Designing a minibinder against an OB domain-containing protein

Target, an OB domain-containing protein: MTDSKNSMKRLPAVEKQISTIDSKSDVRVRILGTVIGNDNNSIMIDDGSGKAEVLFESPIEYIKEGQFIRIITRILPTISGFRCQGECIQVLEDFDIKLYKDSRNIISR

Starting binder: SLKKAAKLYIEFFDKLTDIGFEKLKEEEQNDFFNKVSKAGQKLMRAYLKGGLSEKELAEKLKKEKKALLAIIQ

The predicted pose of the binder on its target:
Amino acid sequence: MTDSKNSMKRLPAVEKQISTIDSKSDVRVRILGTVIGNDNNSIMIDDGSGKAEVLFESPIEYIKEGQFIRIITRILPTISGFRCQGECIQVLEDFDIKLYKDSRNIISR
Amino acid sequence: SLKKAAKLYIEFFDKLTDIGFEKLKEEEQNDFFNKVSKAGQKLMRAYLKGGLSEKELAEKLKKEKKALLAIIQ
């Protein structure tokens, strides 16, 4: 683990299912899912395990419902859970989501 | 084995997209990410169809990783 002895300047995002995000230990995560809402500066994403609202500094008008995207977001604790502060949206064209998810499921033991 | 191949494929994708996020300008990131996904998917599919051994998959993923990292330089 690169952060135990020789810390990197920036910690990498950790791939997470929405349902498994832990506001106490997760700082920056990657979420892979389908856009189910885009309102002003809020993107709602559904990864099959849950739904998350990810807030950006400004509207992201080029993102449409139904698109498959990968979001990199900070996780900020709140009284009721956590808030997602978006850092990056990755539009994944021609991405084989089944291949990726099946591969992750095989590894996750 | 399938588990080792899956690990190679996922580590290839996750590592390179993390590096691309860290080092590339926002407007360059999506193109790079799509190049990473295209390369990884092609090789993993070839493995699953029996066209590559696990060793060949690992070697080809390493070669692709080197080529893709050169883009960031």
């Amino acid at each position: 683990m690169t952060d135990s002895k020789n810390s990197m300047k920036r910690l990498p995002a950790v791939e997470k299912q929405i349902s498994t995000i832990d506001s106490k230990s997760d700082v920056r995560v990657r979420i892979l899912g389908t856009v189910i809402g885009n309102d002003n500066n809020s993107i709602m994403i559904d990864d099959g395990s849950g739904k998350a609202e990810v807030l950006f500094e400004s509207p992201i008008e080029y993102i449409k419902e139904g698109q498959f995207i990968r979001i990199i977001t900070r996780i900020l604790p709140t009284i009721s859970g956590f808030r997602c502060q978006g850092e990056c949206i990755q539009v994944l064209e021609d991405f084989d989501i089944k291949l990726y998810k099946d591969s992750r499921n095989i590894i996750s033991r | 084995s399938l588990k080792k191949a899956a690990k190679l494929y996922i580590e290839f994708f996750d590592k390179l997209t993390d590096i691309g996020f860290e080092k590339l300008k926002e407007e360059e990131q999506n193109d790079f990410f799509n190049k990473v996904s295209k390369a990884g998917q092609k090789l993993m599919r070839a493995y699953l169809k029996g066209g590559l051994s696990e060793k060949e998959l690992a070697e080809k993923l390493k070669k692709e990783k080197k080529a893709l990292l050169a883009i960031i330089q």

All structures and effects on binding here are computed predictions, not measurements.

1. Q: What affinity change is expected from F to Y at position 21, N to Q at 30 and R to K at 45? Binder F21 rests on target I72 and C88, N30 grazes I89 through V91, and R45 pairs with D96.

A: None to speak of. Y21 trades target I72 for R10 and E87, Q30 hydrogen-bonds to the V91 backbone, and K45 keeps the salt bridge. Gains and losses may cancel. The starting binder remains the parent, the design on which mutants are built.

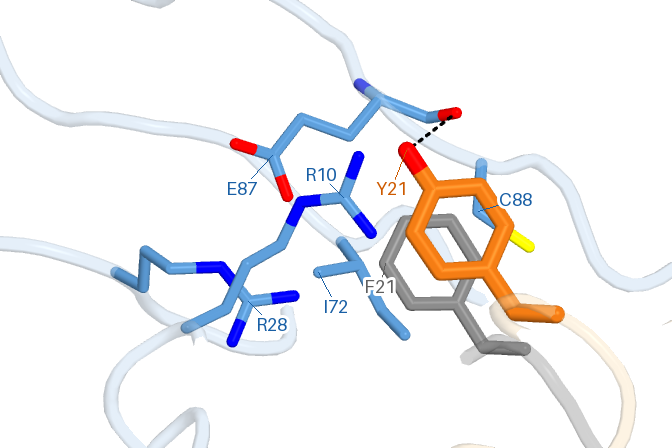
F to Y at position 21, with the old side chain gray, the new one orange, and target R10, R28, I72, E87 and C88 blue. The close-ups each come from a single predicted structure, whose polar contacts are dashed; a bond that most other predictions lack is treated as absent in the text.

2. Q: Does N to Q at position 30 alone leave binding intact? Binder N30, on the second helix, only brushes the target's I89–V91 strand.

A: Yes, and predicted binding improves. Q30 packs against target Q90 and V91 and hydrogen-bonds to the V91 backbone, although binder N34 loses its bond to E93. The extra methylene probably brings the amide within reach of the strand. This becomes the parent.

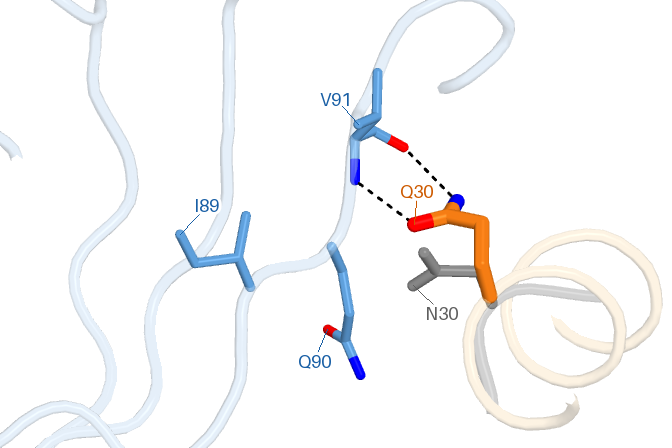
N to Q at position 30, with target I89, Q90 and V91.

3. Q: Is affinity gained or lost with A to F at position 6, I to E at 10 and F to N at 33? Binder A6 and I10 lie against the target helix around S103 and I107, while F33 touches R70, Q90, L92 and F95.

A: Predicted affinity drops sharply, and no reliable bound arrangement emerges. Making two hydrophobic contacts polar while enlarging a third could disrupt packing, but the effects cannot be separated. The parent stays.

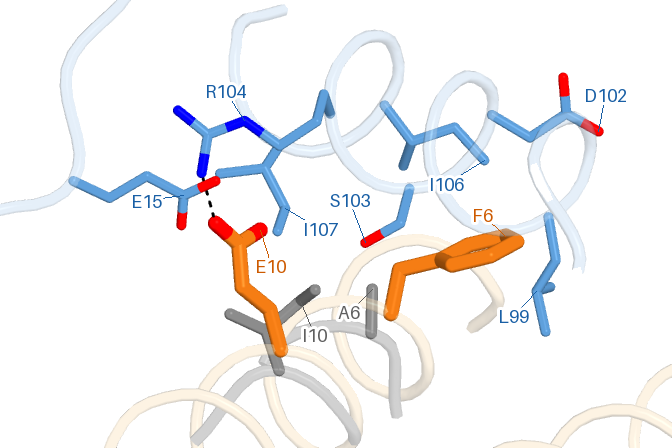
I to E at position 10 and A to F at 6, near target S103, R104, I106 and I107.

4. Q: Is binding gained or reduced with L to E at position 2, Y to L at 9 and Q to E at 30? Binder L2 touches target I106, Y9 covers L99, Y100 and S103, and Q30 bonds to V91.

A: Greatly reduced, by prediction, and the binder's placement is uncertain. E30 cannot donate a side-chain hydrogen bond as glutamine does, and the other mutations may weaken helix packing. None is kept.

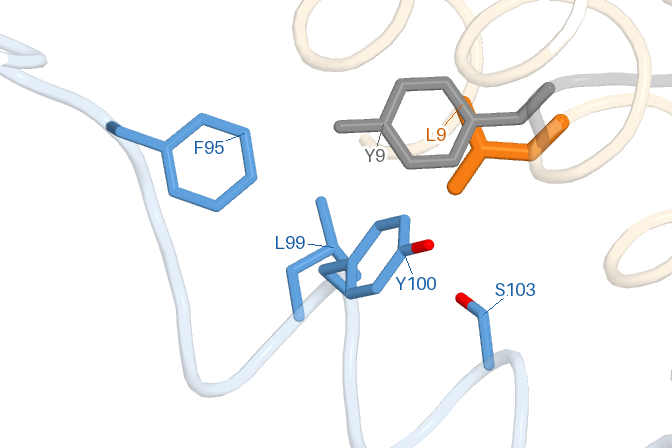
Y to L at position 9, with target F95, L99, Y100 and S103.

5. Q: How does binding compare with the parent's after I to L at position 10, T to I at 17 and Q to K at 30? Binder I10 sits among target Y100, S103, R104 and I107, T17 hydrogen-bonds to R70, and Q30 to V91.

A: It is predicted to be weaker. L10 keeps the same neighbors, I17 only skims target R70 and Q90, and K30 swaps the backbone bond for a salt bridge to E93. The lost hydrogen bonds may outweigh that new pair. The parent stays.

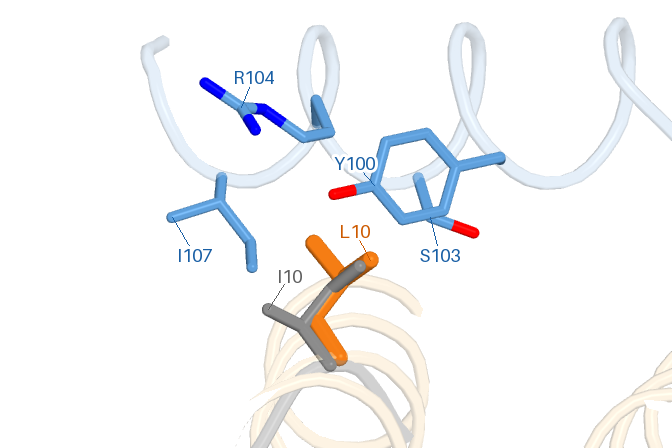
I to L at position 10, with target Y100, S103, R104 and I107.

6. Q: What affinity change is expected from Q to W at position 29? Binder Q29 makes only glancing contact with target C88.

A: A decrease, so the parent stays. W29 packs against target C88 and Q90, and the contacts alone do not explain the loss.

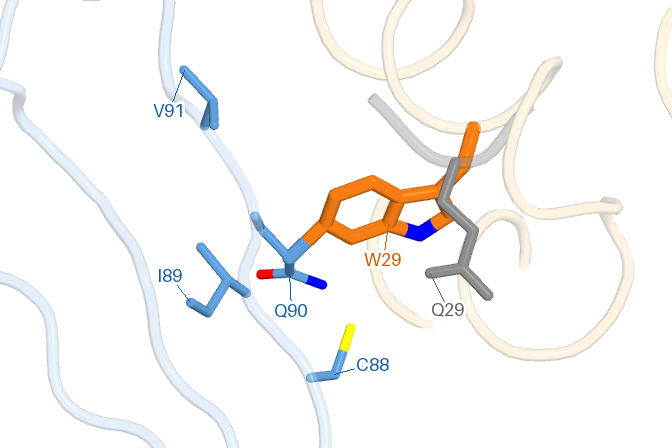
Q to W at position 29, with target C88 through V91.

7. Q: Do A to L at position 6, I to P at 10 and F to T at 13 leave binding intact? Binder A6 and I10 face the target's S103–I107 stretch, and F13 touches F95 and Y100.

A: No, predicted binding is badly impaired. Each new residue touches fewer target residues, and binder L2 and K3 lose hold of the target helix. Proline may distort the binder's first helix, though it is not tested alone. The mutant is dropped.

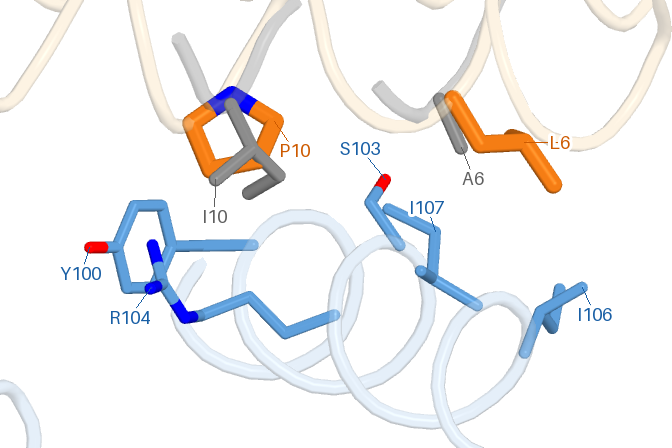
I to P at position 10 and A to L at 6, with target Y100, S103, R104, I106 and I107.

8. Q: Does F to I at position 33 gain or lose affinity? Binder F33 spans target R70, Q90, L92 and F95.

A: It loses predicted affinity. I33 keeps target Q90 and L92 but misses R70 and F95, suggesting that a short, branched side chain cannot cover what the ring does. F33 stays.

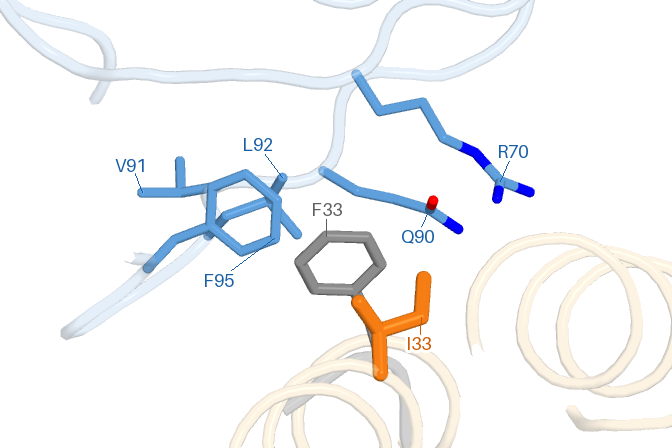
F to I at position 33, with target R70, Q90, V91, L92 and F95.

9. Q: Is binding gained or reduced with A to K at position 6? Binder A6 nestles against target S103, I106 and I107.

A: Reduced, in the prediction. K6 misses target I107, and binder L2, K3 and Y9 each lose a contact with the target helix. A long, charged side chain probably suits this largely nonpolar patch poorly. A6 stays.

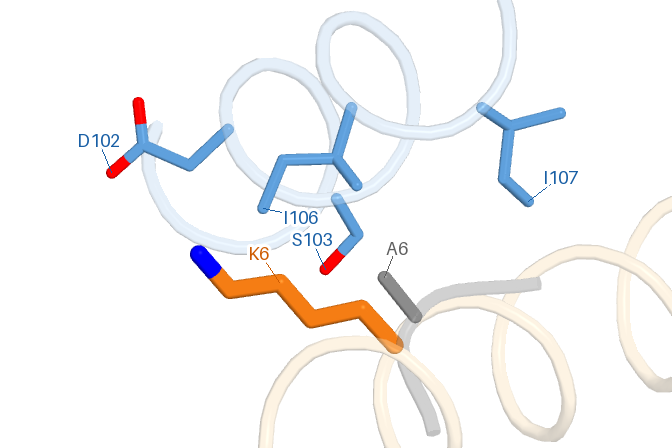
A to K at position 6, with target D102, S103, I106 and I107.

10. Q: How does binding compare with the parent's after F to D at position 13 and T to M at 17? Binder F13 packs against target F95 and Y100, and T17 hydrogen-bonds to R70.

A: It is predicted to be much tighter. D13 forms a salt bridge with target R70, while M17 lies across R30, R70 and I72. Binder F33 and N34 also gain hydrogen bonds to Q90. The pair plausibly satisfies both the charge and the greasy stems of the arginines, though neither mutation can be credited alone. This becomes the parent.

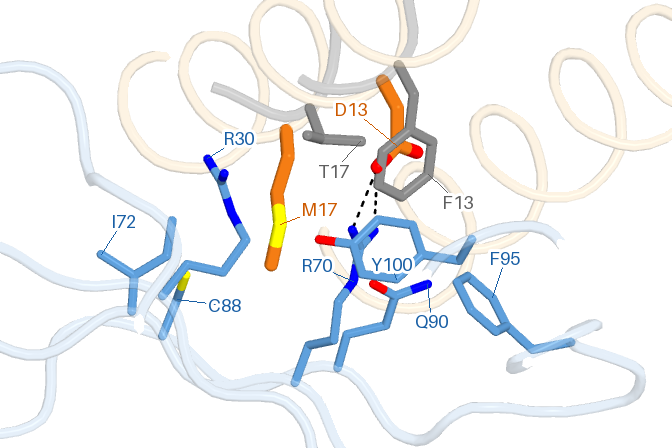
T to M at position 17 and F to D at 13, near target R30, R70, I72, F95 and Y100.

11. Q: What affinity change is expected from A to P at position 6, K to Q at 7 and F to K at 33? Binder A6 and K7 both touch target I107, and F33 now rests on C88 and Q90.

A: A decrease. P6 loses target I107, Q7 hardly reaches it, and K33 loses C88 while keeping the backbone bond to Q90. Thinner packing at both sites is a likely cause. The parent stays.

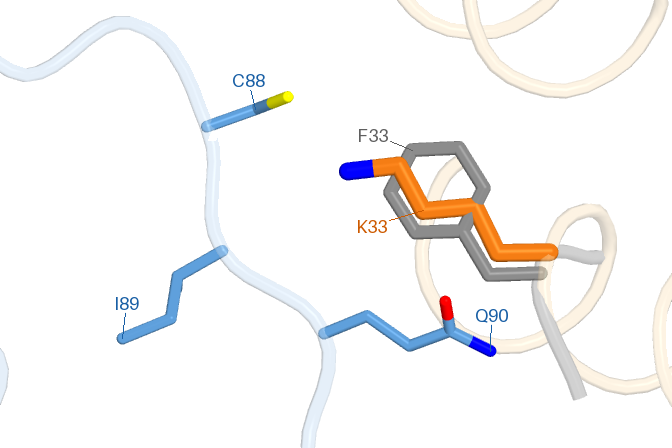
F to K at position 33, with target C88, I89 and Q90.

12. Q: Do D to E at position 14, F to A at 21 and Q to W at 29 leave binding intact? Binder D14 pairs with target R30 and R104, F21 touches E87 and C88, and Q29 grazes C88.

A: Yes, and predicted binding improves. E14 keeps both salt bridges despite nearing target E15, A21 retains C88, and W29 spreads over F56, I60, E87, C88 and I89. Since W29 alone hurt an earlier parent, shrinking position 21 may make room for it, though other differences could matter. This becomes the parent.

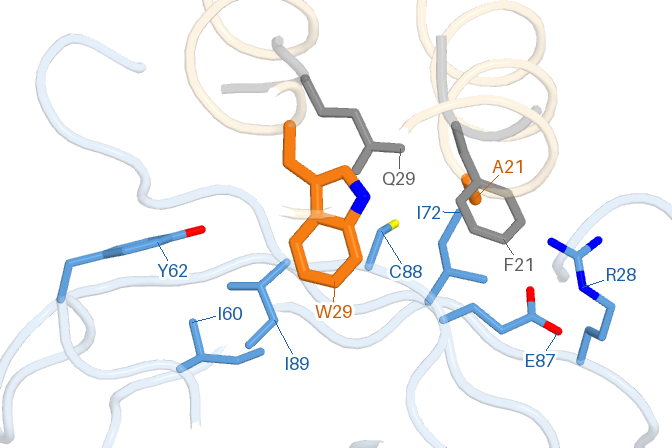
F to A at position 21 and Q to W at 29, near target I60, Y62, E87, C88 and I89.

13. Q: Is affinity gained or lost with A to L at position 6 and N to F at 34? Binder A6 meets target S103, I106 and I107, and N34 hydrogen-bonds to Q90.

A: Neither; predicted affinity is about the same. L6 loses target I107 and F34 makes only light contact, but binder E14 bonds to Y100 and K38 pairs with D94, perhaps compensating. The parent stays.

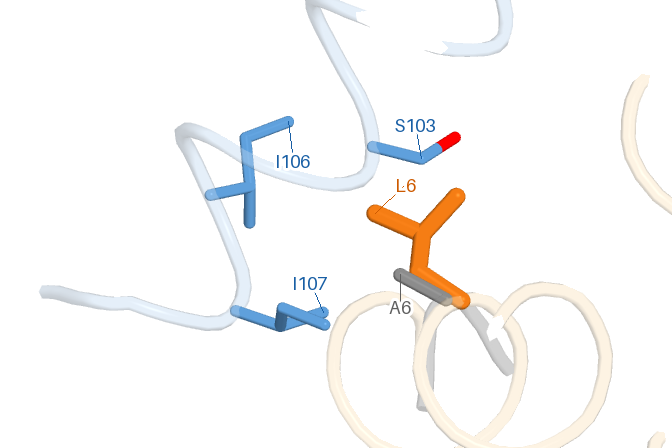
A to L at position 6, with target S103, I106 and I107.

14. Q: Is binding gained or reduced with I to F at position 19, E to Q at 22 and M to S at 44? Binder I19 touches target M8, E22 lies along M8 through R10, and M44 touches L99.

A: Neither, by prediction. F19 has no stable contact, Q22 keeps only target R10, and S44 scarcely reaches L99. These peripheral contacts appear to matter little. The parent stays.

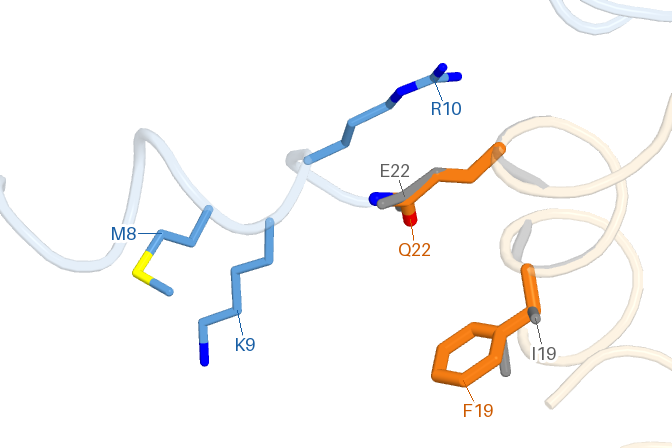
E to Q at position 22 and I to F at 19, with target M8, K9 and R10.

15. Q: How does binding compare with the parent's after K to R at position 3, N to H at 34 and L to R at 48? Binder K3 touches target I106 and I107, N34 bonds to Q90, and L48 skims L99.

A: It is predicted to be much the same. R3 adds hydrogen bonds to the target's I106 and I107 backbone, H34 bonds to the V91 backbone instead, and R48 stays marginal. Exposed bonds may gain little over bonds to water. The parent stays.

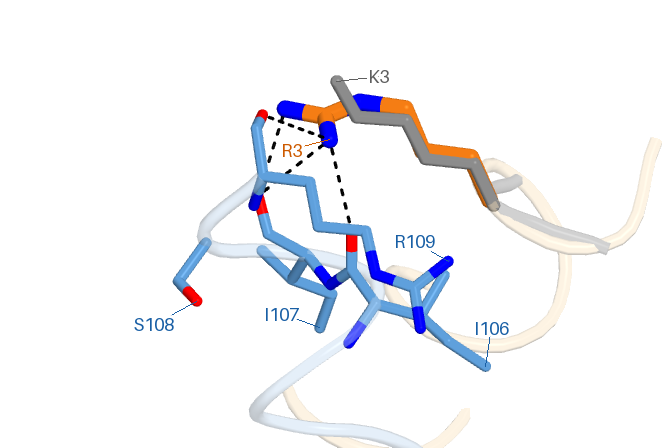
K to R at position 3, with target I106 through R109.

16. Q: What affinity change is expected from K to F at position 7 and D to M at 18? Binder K7 touches target I107, while D18 pairs with R30, bonds to the A13 backbone and touches M8 and P12.

A: Essentially none. F7 still touches target I107, and M18 packs against R10, R28 and I72, perhaps offsetting the lost polar bonds. The parent stays.

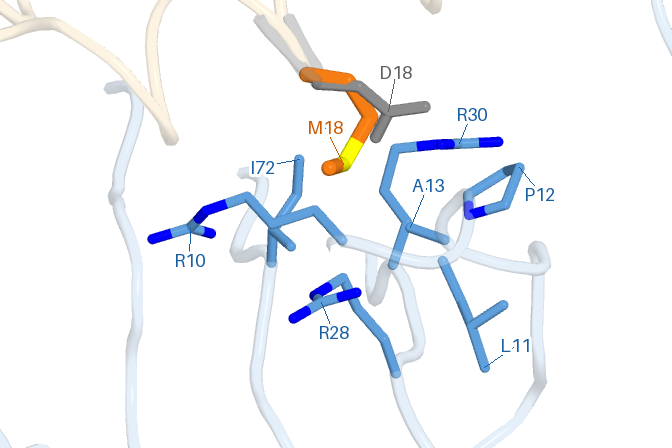
D to M at position 18, near target R10, P12, A13, R28, R30 and I72.

The best design is mutant 12, with D13, E14, M17, A21, W29 and Q30. It is predicted to bind far better than the starting binder: SLKKAAKLYIEFDEKLMDIGAEKLKEEEWQDFFNKVSKAGQKLMRAYLKGGLSEKELAEKLKKEKKALLAIIQ

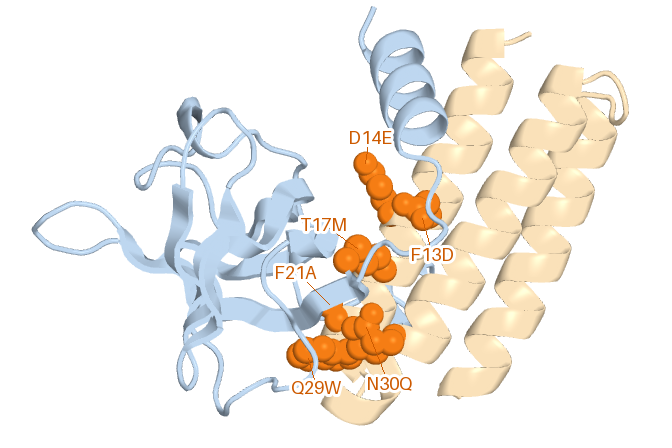
The final complex, with the target pale blue, the binder pale orange and the mutated side chains as orange spheres.

The predictions favor acidic residues at binder positions 13 and 14 facing target R70, R30 and R104, with methionine at 17 reaching I72. Along the target strand around C88–V91, they favor glutamine at 30, phenylalanine at 33, and tryptophan at 29 when accompanied by alanine at 21. Against the target's L99–I107 helix, the favored design keeps alanine at 6, tyrosine at 9 and isoleucine at 10. Positions 19, 22, 34, 44 and 48 appear tolerant.

The predictions disfavor lysine at 6, isoleucine at 33, and tryptophan at 29 alongside F21. Prolines in the first helix and charges at 2, 10, 30 or 33 also look risky, although they appear only in combined mutants.